Engineer: The surface this antibody Fv covers on the Eubacteriales ribonuclease P protein component spans neighboring helices, nearby loops and the C-terminal tail.

The target sequence is MPTYEKLKRNIDFTRVYRRGQHYSGRYLVLHAFKRREKERDALPRVGFAVAKKTRSSVERNRMKRLLREVFRLSELQLLPGNDIIVTARWQDQEPDQKTLGKELLYLLRKMELTKEA

The starting Fv is VH: EVQLVQSGAEVKKPGSSVKVSCKASGGTSKKYIISWVRQAPGQGLEWMGGIFVYFGVTNYAQKFQGRVTITADESTSTAYMELSSLRSEDTAVYYCARTNSKRSIDHSWGQGTLVTVSS VL: NFMLTQPHSVSESPGKTVTISCTRSSGRIGDYNVYWYQQRPGSAPTTVIYRDSNRPSGVPDRFSGSIDSSSNSASLTISGLKTEDEADYYCQSGNFLFIGLVFGGGTKLTVL

Structure prediction before any mutation:
């Protein structure tokens, strides 16, 4: 059983960007939107993005793949009823998995989005 | 199945530090959290702090902030807890416990390490 | 932060059923995993319930865990009570700080 669903629709991304909160790190930006009380038991939804469209589609897909892998390696349980967008924003110096994982966990903690294992 | 083996009992003087180790063996997941929990004589369980071993990310209970340092060596699957400026009220059994963020193996407990602080 | 409140002690006769409560002071208890630990005198704790209602291998099916959203509490139920069940029992849950554990104060179970 999955612990989260994929955030798919543009309208859902837009809602998170407009109405959610965010925290920025050196390599990542996290946006999160807490859904209404009636949806608080629903699975969290996660989307992955790359800042700015100045990169090739190949590079953007590689960056998203790295984000997904780091997210999977963190083995997190996310609080229900949240829509979360993880955005890669590094330019030349690509961080390794452990560096990204540390920042991801830090940002998730700051935004109070995880529960303990 | 995961086993947690801790270092042996220690007797310490007030003002000194203690460092307890917790070696994990067995199991298939390498992505886990080690928590440190203590229990003073006749008292309940008290969480001190923990570490996500793979990423080296820590969190400490406010009561111990500034006195506790938790580290891990992924290559040896060993976590460490160091408590400084020891006082007599730090006399306790110190446990490590493994937690998993996914559906796999549940909390495993180490055998405990008695730390006695006496003059 | 939040607290988990357990009764200080409970007692019951062999063969009967006992329920130990664990009430969360803030945040919805159903949003977080609840664990139950048994600790016999002189021994390390052992897990009897994980993730609300699951039993580790080797734990008898007379141990069960449940969540009650209306009272914001978890419960450990031990049916067919045996004298070897006499121990301290701790509930544990978490908060949104992903590396934080909060323990209940513990309940001494006496089997008369």
């Amino acid at each position: 059983m999955p612990t989260y669903e994929k955030l798919k629709r543009n309208i859902d991304f837009t809602r998170v960007y407009r109405r959610g909160q965010h925290y920025s790190g050196r390599y990542l930006v996290l946006h999160a939107f807490k859904r209404r009380e009636k949806e608080r038991d629903a699975l969290p939804r996660v989307g992955f993005a790359v800042a700015k469209k100045t990169r090739s589609s190949v590079e953007r897909n590689r960056m998203k793949r790295l984000l997904r892998e780091v997210f999977r390696l963190s083995e997190l349980q996310l609080l229900p009823g949240n829509d979360i967008i993880v955005t890669a924003r590094w330019q030349d110096q690509e961080p390794d998995q452990k560096t990204l994982g540390k920042e991801l966990l830090y940002l998730l903690r700051k935004m109070e989005l995880t529960k303990e294992a | 199945e995961v086993q947690l083996v801790q270092s042996g009992a220690e007797v310490k003087k007030p003002g000194s530090s203690v460092k307890v180790s917790c070696k994990a063996s067995g199991g298939t997941s390498k992505k886990y959290i080690i928590s440190w929990v203590r229990q003073a004589p006749g008292q309940g369980l008290e969480w001190m702090g923990g570490i996500f071993v793979y990423f080296g990310v820590t969190n400490y209970a406010q009561k111990f902030q500034g006195r506790v340092t938790i580290t891990a060596d992924e290559s040896t699957s060993t976590a460490y807890m160091e408590l400084s400026s020891l006082r007599s009220e730090d006399t306790a059994v110190y446990y490590c416990a493994r937690t998993n963020s996914k559906r796999s193996i549940d909390h495993s407990w180490g055998q405990g390490t008695l730390v006695t602080v006496s003059s | 932060n939040f607290m988990l409140t357990q009764p200080h002690s409970v007692s019951e006769s062999p063969g009967k059923t006992v329920t130990i409560s664990c009430t969360r002071s803030s945040g919805r208890i159903g949003d977080y995993n609840v664990y139950w630990y048994q600790q016999r005198p002189g021994s390390a704790p052992t897990t009897v319930i994980y993730r609300d209602s699951n039993r580790p291998s080797g734990v008898p099916d007379r141990f069960s865990g449940s969540i009650d959203s209306s009272s914001n509490s978890a419960s450990l139920t031990i049916s067919g009570l045996k004298t070897e069940d006499e121990a301290d029992y701790y509930c544990q849950s978490g908060n949104f700080l992903f590396i934080g554990l909060v323990f209940g104060g513990g309940t001494k179970l006496t089997v008369l």

Analyst: Every structure here is predicted, and every verdict on binding is computed from those models rather than measured. Numbering runs sequentially along each chain, without an antibody scheme.

Engineer: What does heavy-chain Val57→Lys + Asn100→Trp do?

Analyst: It underperforms the start in silico. Val57, in CDR-H2, rests against target Lys102 and Leu105, while Asn100, in CDR-H3, grazes target Glu75 and Ala117. The variant cannot be placed reliably, so repulsion between lysines or crowding by tryptophan is only a guess.

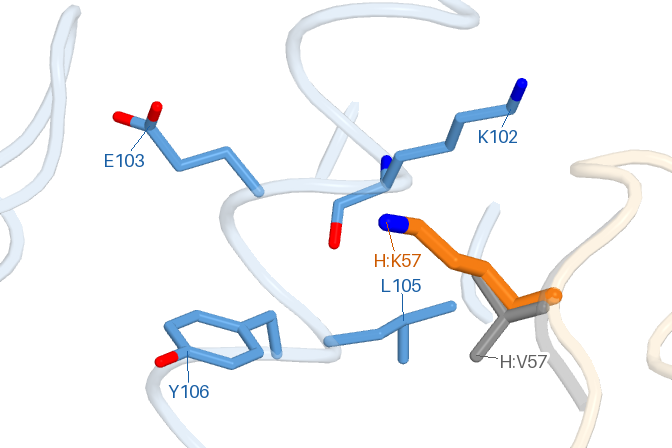
Heavy-chain Val57→Lys is laid onto the earlier pose, with the old side chain gray, the new one orange, and target Lys102, Glu103, Leu105 and Tyr106 blue. Here and below, any dashes link polar atoms that lie close in one sampled model; the text goes by what most predictions agree on, which may be fewer bonds.

Engineer: How about heavy-chain Phe52→Leu + light-chain Arg28→His?

Analyst: That pair is predicted to be harmful. Phe52, in CDR-H2, covers target Ser74 and Leu105. Arg28, in CDR-L1, hydrogen-bonds to the backbone of target Arg40 and forms a salt bridge with Asp41. No dependable pose emerges, but leucine offers less surface, and a shorter, mostly neutral histidine probably cannot keep the bridge.

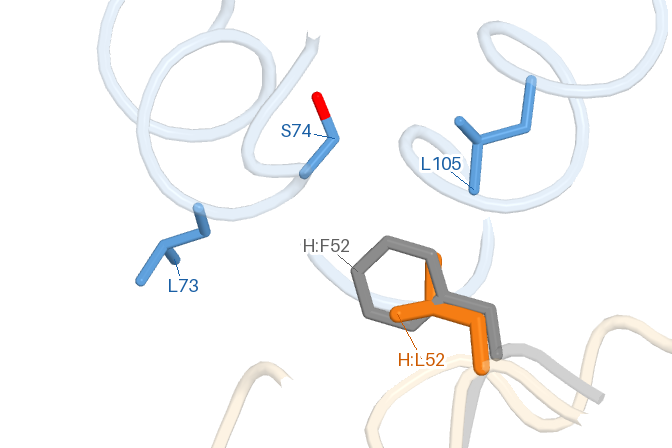
Heavy-chain Phe52→Leu appears with target Leu73, Ser74 and Leu105.

Engineer: And heavy-chain Phe55→Leu + light-chain Tyr32→Asp?

Analyst: It also underperforms in silico, so the start remains the running best. Phe55, in CDR-H2, nestles among target Leu73, Ser74, Lys98, Gly101 and Leu105, and Tyr32, in CDR-L1, lies against target Leu79 and Lys115. The new geometry is uncertain, though removing either ring could leave nonpolar surface uncovered.

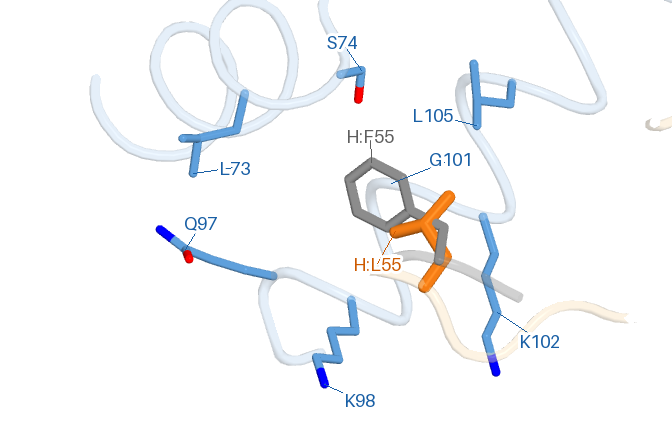
Heavy-chain Phe55→Leu is shown among target Leu73, Ser74, Lys98, Gly101 and Leu105.

Engineer: What comes of heavy-chain Gly56→Asp + Lys102→Leu?

Analyst: This design outperforms the start in silico and becomes the running best. In CDR-H2, Gly56 has no stable partner, whereas aspartate forms a salt bridge with target Lys102. In CDR-H3, the binder's own Lys102 leans on target Glu75, and leucine extends that contact to Thr3, Leu76 and Gln77. Light-chain Asn33 also gains a hydrogen bond to the backbone of target Glu116. The charge pairing, the broader packing or both could be responsible.

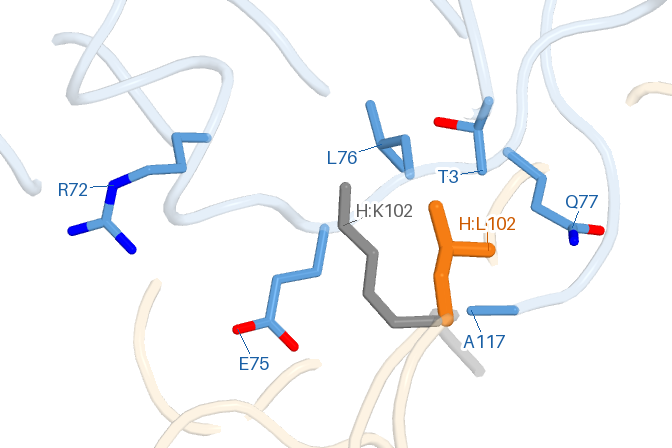
Heavy-chain Lys102→Leu appears with target Thr3, Glu75, Leu76 and Gln77.

Engineer: What about heavy-chain Phe52→Ile + light-chain Arg51→Tyr?

Analyst: Together they are predicted to be very harmful. The ring over target Ser74 and Leu105 goes, along with a CDR-L2 arginine that only brushes target Gln77. No trustworthy pose results. Since both aliphatic replacements for Phe52 accompany setbacks, its flat ring may matter.

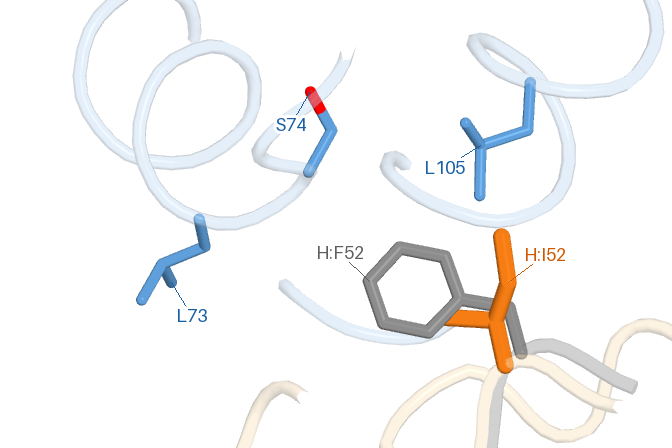
Heavy-chain Phe52→Ile is drawn beside target Leu73, Ser74 and Leu105.

Engineer: How does heavy-chain Thr99→Val + light-chain Asn95→Ser fare?

Analyst: In silico, it underperforms the running best. The CDR-H3 threonine's faint contact with target Ala117 disappears. In CDR-L3, asparagine skims target Thr114, Lys115 and Glu116, but serine reaches only Thr114. Light-chain Phe98 also leaves target Leu76, and light-chain Gly100 loses its backbone hydrogen bond to target Glu116, suggesting an indirect effect on loop shape.

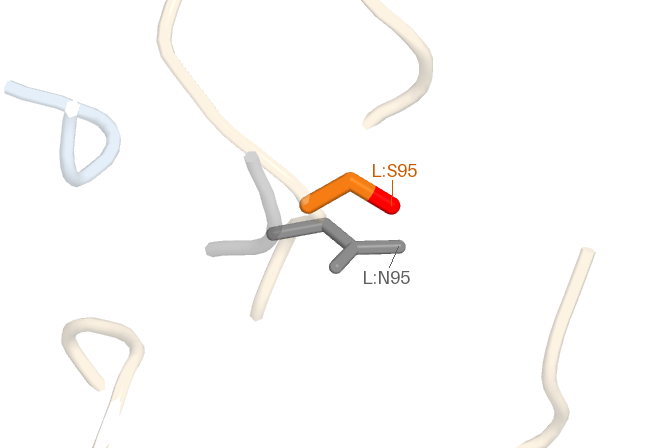
Light-chain Asn95→Ser is shown with no target residue near enough to draw.

Engineer: And light-chain Arg28→Gln + Asp31→Glu?

Analyst: This CDR-L1 pair is predicted to be harmful. Glutamine gives up the arginine's hydrogen bond to target Arg40 and its salt bridge with Asp41. Asp31 sits against target Pro80, near the like-charged Asp41, while glutamate only grazes Leu79 and Lys115. Contacts with target Leu105, Gln77 and Ala117 also drop away elsewhere, so the cost may extend beyond the bridge.

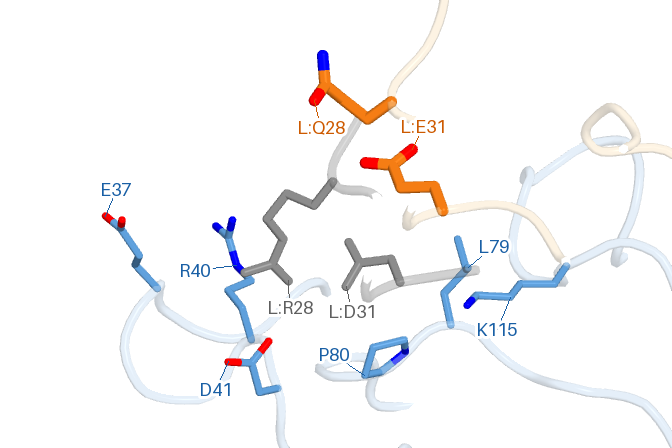
Light-chain Arg28→Gln + Asp31→Glu appears with target Arg40, Asp41, Leu79, Pro80 and Lys115.

Engineer: What happens with heavy-chain Lys31→Ile + light-chain Gly30→Ser?

Analyst: The combination is predicted to be helpful, and both mutations carry forward. In CDR-H1, isoleucine meets target Leu73 and Glu75 just as lysine does, and in CDR-L1, serine brushes target Lys115 just as glycine does. Heavy-chain Asp56 gains a backbone hydrogen bond to target Lys102, while the light chain sheds contacts with target Arg109 and Glu116. These contacts don't clearly explain the gain.

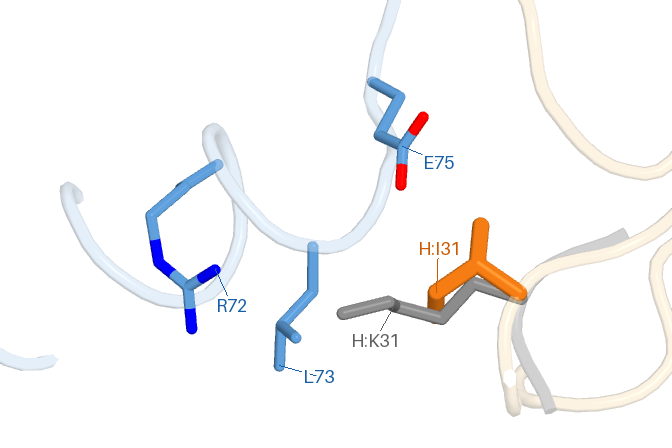
Heavy-chain Lys31→Ile is shown with target Arg72, Leu73 and Glu75.

Engineer: How about heavy-chain Phe55→Glu + light-chain Phe96→Lys?

Analyst: It underperforms severely in silico. Phe55 fills the site between target Leu73 and Leu105, and Phe96, in CDR-L3, rests on target Glu112. The variant's placement is unresolved. Burying a charge at heavy-chain position 55 is plausibly costly, and the earlier leucine design hints that ring shape counts too.

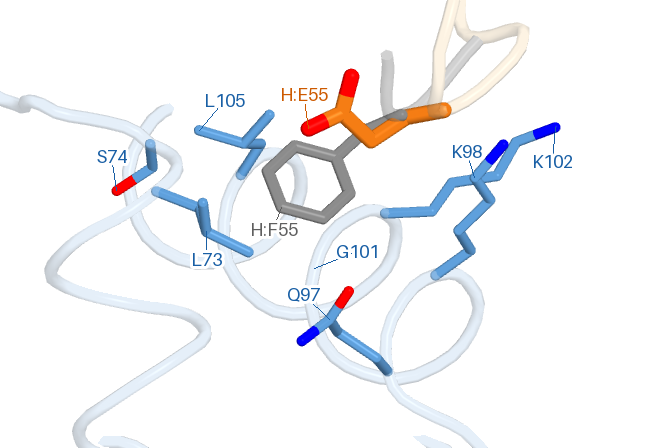
Heavy-chain Phe55→Glu is laid onto the earlier pose among target Leu73, Ser74, Lys98, Gly101 and Leu105.

Engineer: What does heavy-chain Tyr54→Leu + Leu102→Ser give?

Analyst: A design that underperforms in silico. Tyr54, in CDR-H2, contacts target Leu73 and Lys98 and hydrogen-bonds to Gln97, but leucine retains only Leu73. Leu102 spans target Glu75, Leu76 and Gln77, whereas serine hardly reaches Glu75. Heavy-chain Phe55 also trades target Leu73 and Lys98 for Val70. The smaller side chains probably fill this surface less well.

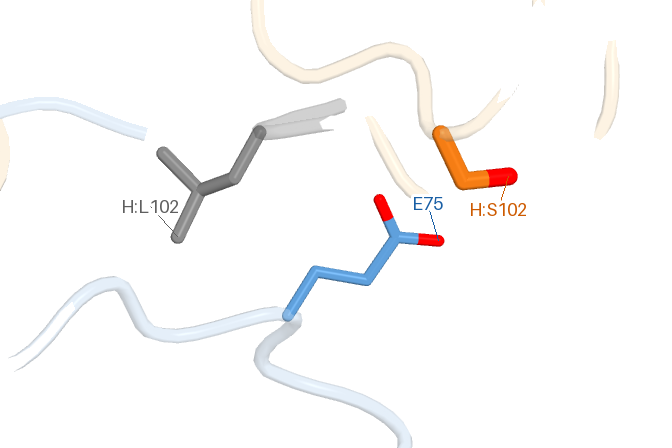
Heavy-chain Leu102→Ser appears beside target Glu75, with the old binder laid onto the new pose.

Engineer: And heavy-chain Ile31→Thr + light-chain Phe98→Asn?

Analyst: It outperforms the running best by a wide margin in silico and takes its place. Threonine keeps isoleucine's contact with target Leu73, adding hydrogen bonds to that residue's backbone and to Glu75. In CDR-L3, Phe98 by now only skims target Arg109 and Glu116, whereas asparagine hydrogen-bonds to the Arg109 backbone. Elsewhere, the backbones of heavy-chain Thr58 and light-chain Ser30 gain bonds to target Arg109 and Lys115, respectively. Compact polar groups seem to suit these sites, though neither mutation can take sole credit.

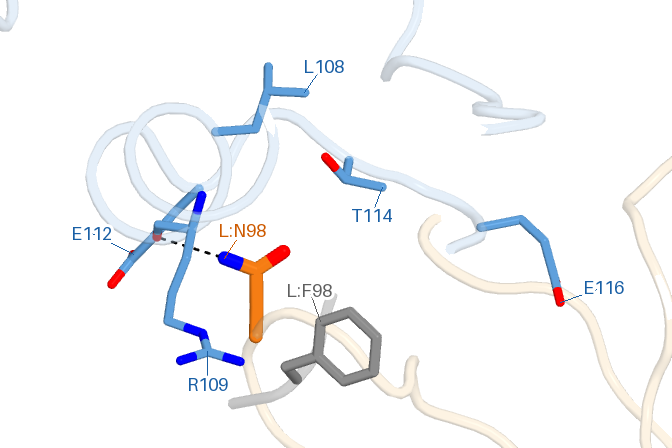
Light-chain Phe98→Asn is drawn with target Leu108, Arg109, Glu112, Thr114 and Glu116.

Engineer: What follows from heavy-chain Val57→Glu + light-chain Phe96→Val?

Analyst: They are predicted to be strongly harmful as a pair. The binder adopts a different pose. Where Val57 lies on target Lys102 and Leu105, glutamate bonds with Tyr106 and Lys110. Phe96's packing and backbone bond with target Ala117 give way to glancing contacts elsewhere. A new salt bridge apparently cannot repay a displaced interface.

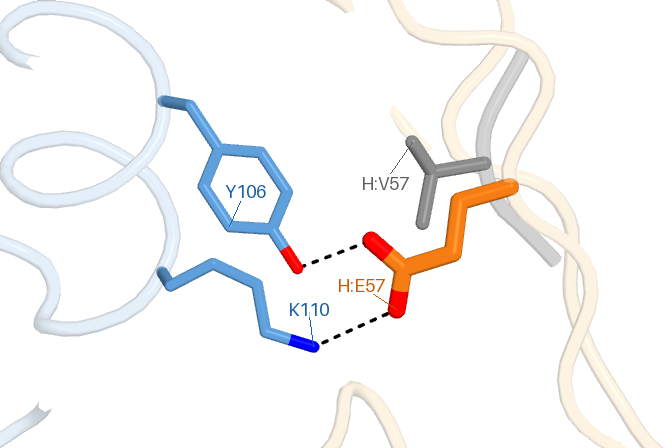
Heavy-chain Val57→Glu appears with target Tyr106 and Lys110, with the old binder laid onto the new pose.

Engineer: How does heavy-chain Phe52→Tyr + Ser101→Gly compare?

Analyst: In silico, it underperforms by a long way. Tyrosine keeps the ring's contacts with target Ser74 and Leu105 and adds a hydrogen bond to the Ser74 backbone. However, glycine removes the CDR-H3 serine's bond to target Glu75, and heavy-chain Asp56 loses its hold on target Lys102. The hydroxyl may shift CDR-H2, or glycine may loosen CDR-H3.

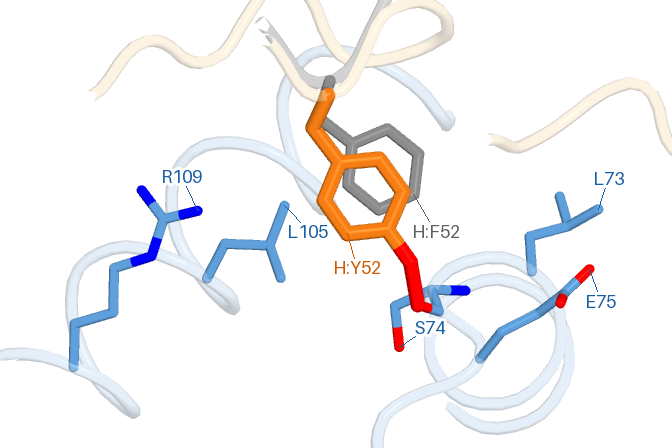
Heavy-chain Phe52→Tyr is shown with target Leu73, Ser74, Glu75, Leu105 and Arg109.

Engineer: What about heavy-chain Asn59→Asp + Leu102→Tyr?

Analyst: This pair is predicted to be very harmful. Asn59, in CDR-H2, lies against target Arg109, and aspartate makes only faint contact despite its complementary charge. Tyrosine reaches target Thr3 but gives up Leu102's contacts with target Glu75 and Gln77. Hydrogen bonds to target Lys102, Lys115 and Glu116 also vanish, despite new packing around Leu79. The ring may be too bulky here.

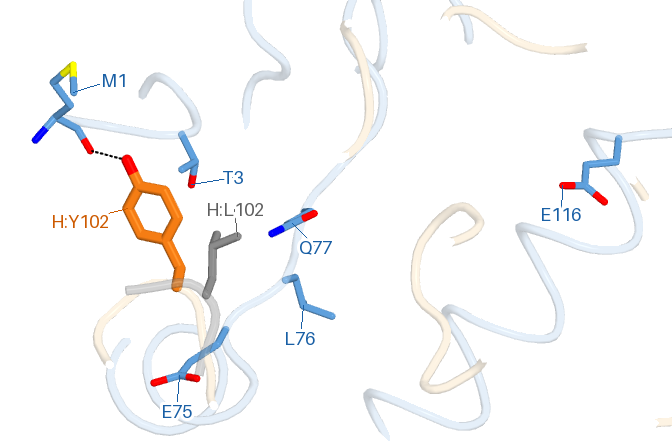
Heavy-chain Leu102→Tyr appears with target Thr3, Glu75, Leu76 and Gln77.

Engineer: Which design comes out on top?

Analyst: The one carrying heavy-chain Lys31→Thr + Gly56→Asp + Lys102→Leu and light-chain Gly30→Ser + Phe98→Asn. It far outperforms the start in silico, and its interface is predicted with confidence.

Its sequence is VH: EVQLVQSGAEVKKPGSSVKVSCKASGGTSKTYIISWVRQAPGQGLEWMGGIFVYFDVTNYAQKFQGRVTITADESTSTAYMELSSLRSEDTAVYYCARTNSLRSIDHSWGQGTLVTVSS VL: NFMLTQPHSVSESPGKTVTISCTRSSGRISDYNVYWYQQRPGSAPTTVIYRDSNRPSGVPDRFSGSIDSSSNSASLTISGLKTEDEADYYCQSGNFLNIGLVFGGGTKLTVL

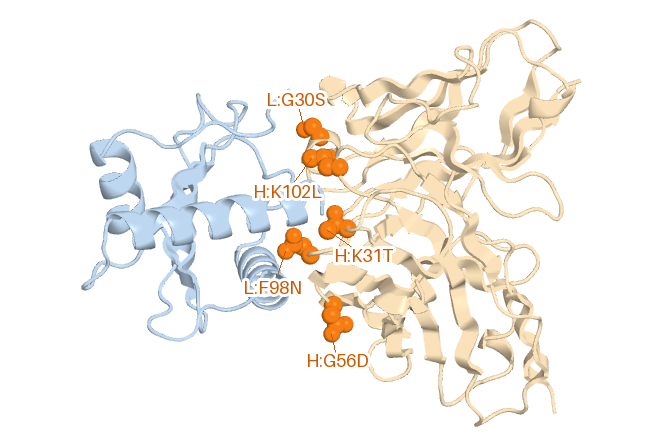
The whole final complex shows the target in pale blue and the binder in pale orange, with side chains that differ from the start as orange spheres.

Engineer: So what does this target want from a binder?

Analyst: Because the mutations come in pairs, each preference is an inference. On the target helices around Leu73, Ser74, Lys98 and Leu105, the predictions favor an aromatic and nonpolar patch of heavy-chain Phe52, Tyr54, Phe55 and Val57. At its rim, acidic heavy-chain Asp56 and Glu74 pair with target Lys102 and Lys98.

Around target Glu75, they favor small hydroxyl side chains at heavy-chain positions 31 and 101, and a medium-sized leucine at 102. Light-chain Asn98 and Leu97 engage target Arg109, while light-chain Tyr32, Asn33, Tyr35, Asn95 and Phe96 hold the target's tail with rings and hydrogen bonds.

The predictions argue against charges at heavy-chain positions 55 and 57, replacing the CDR-H2 rings or light-chain Arg28 and Phe96, and making heavy-chain position 102 much smaller or bulkier.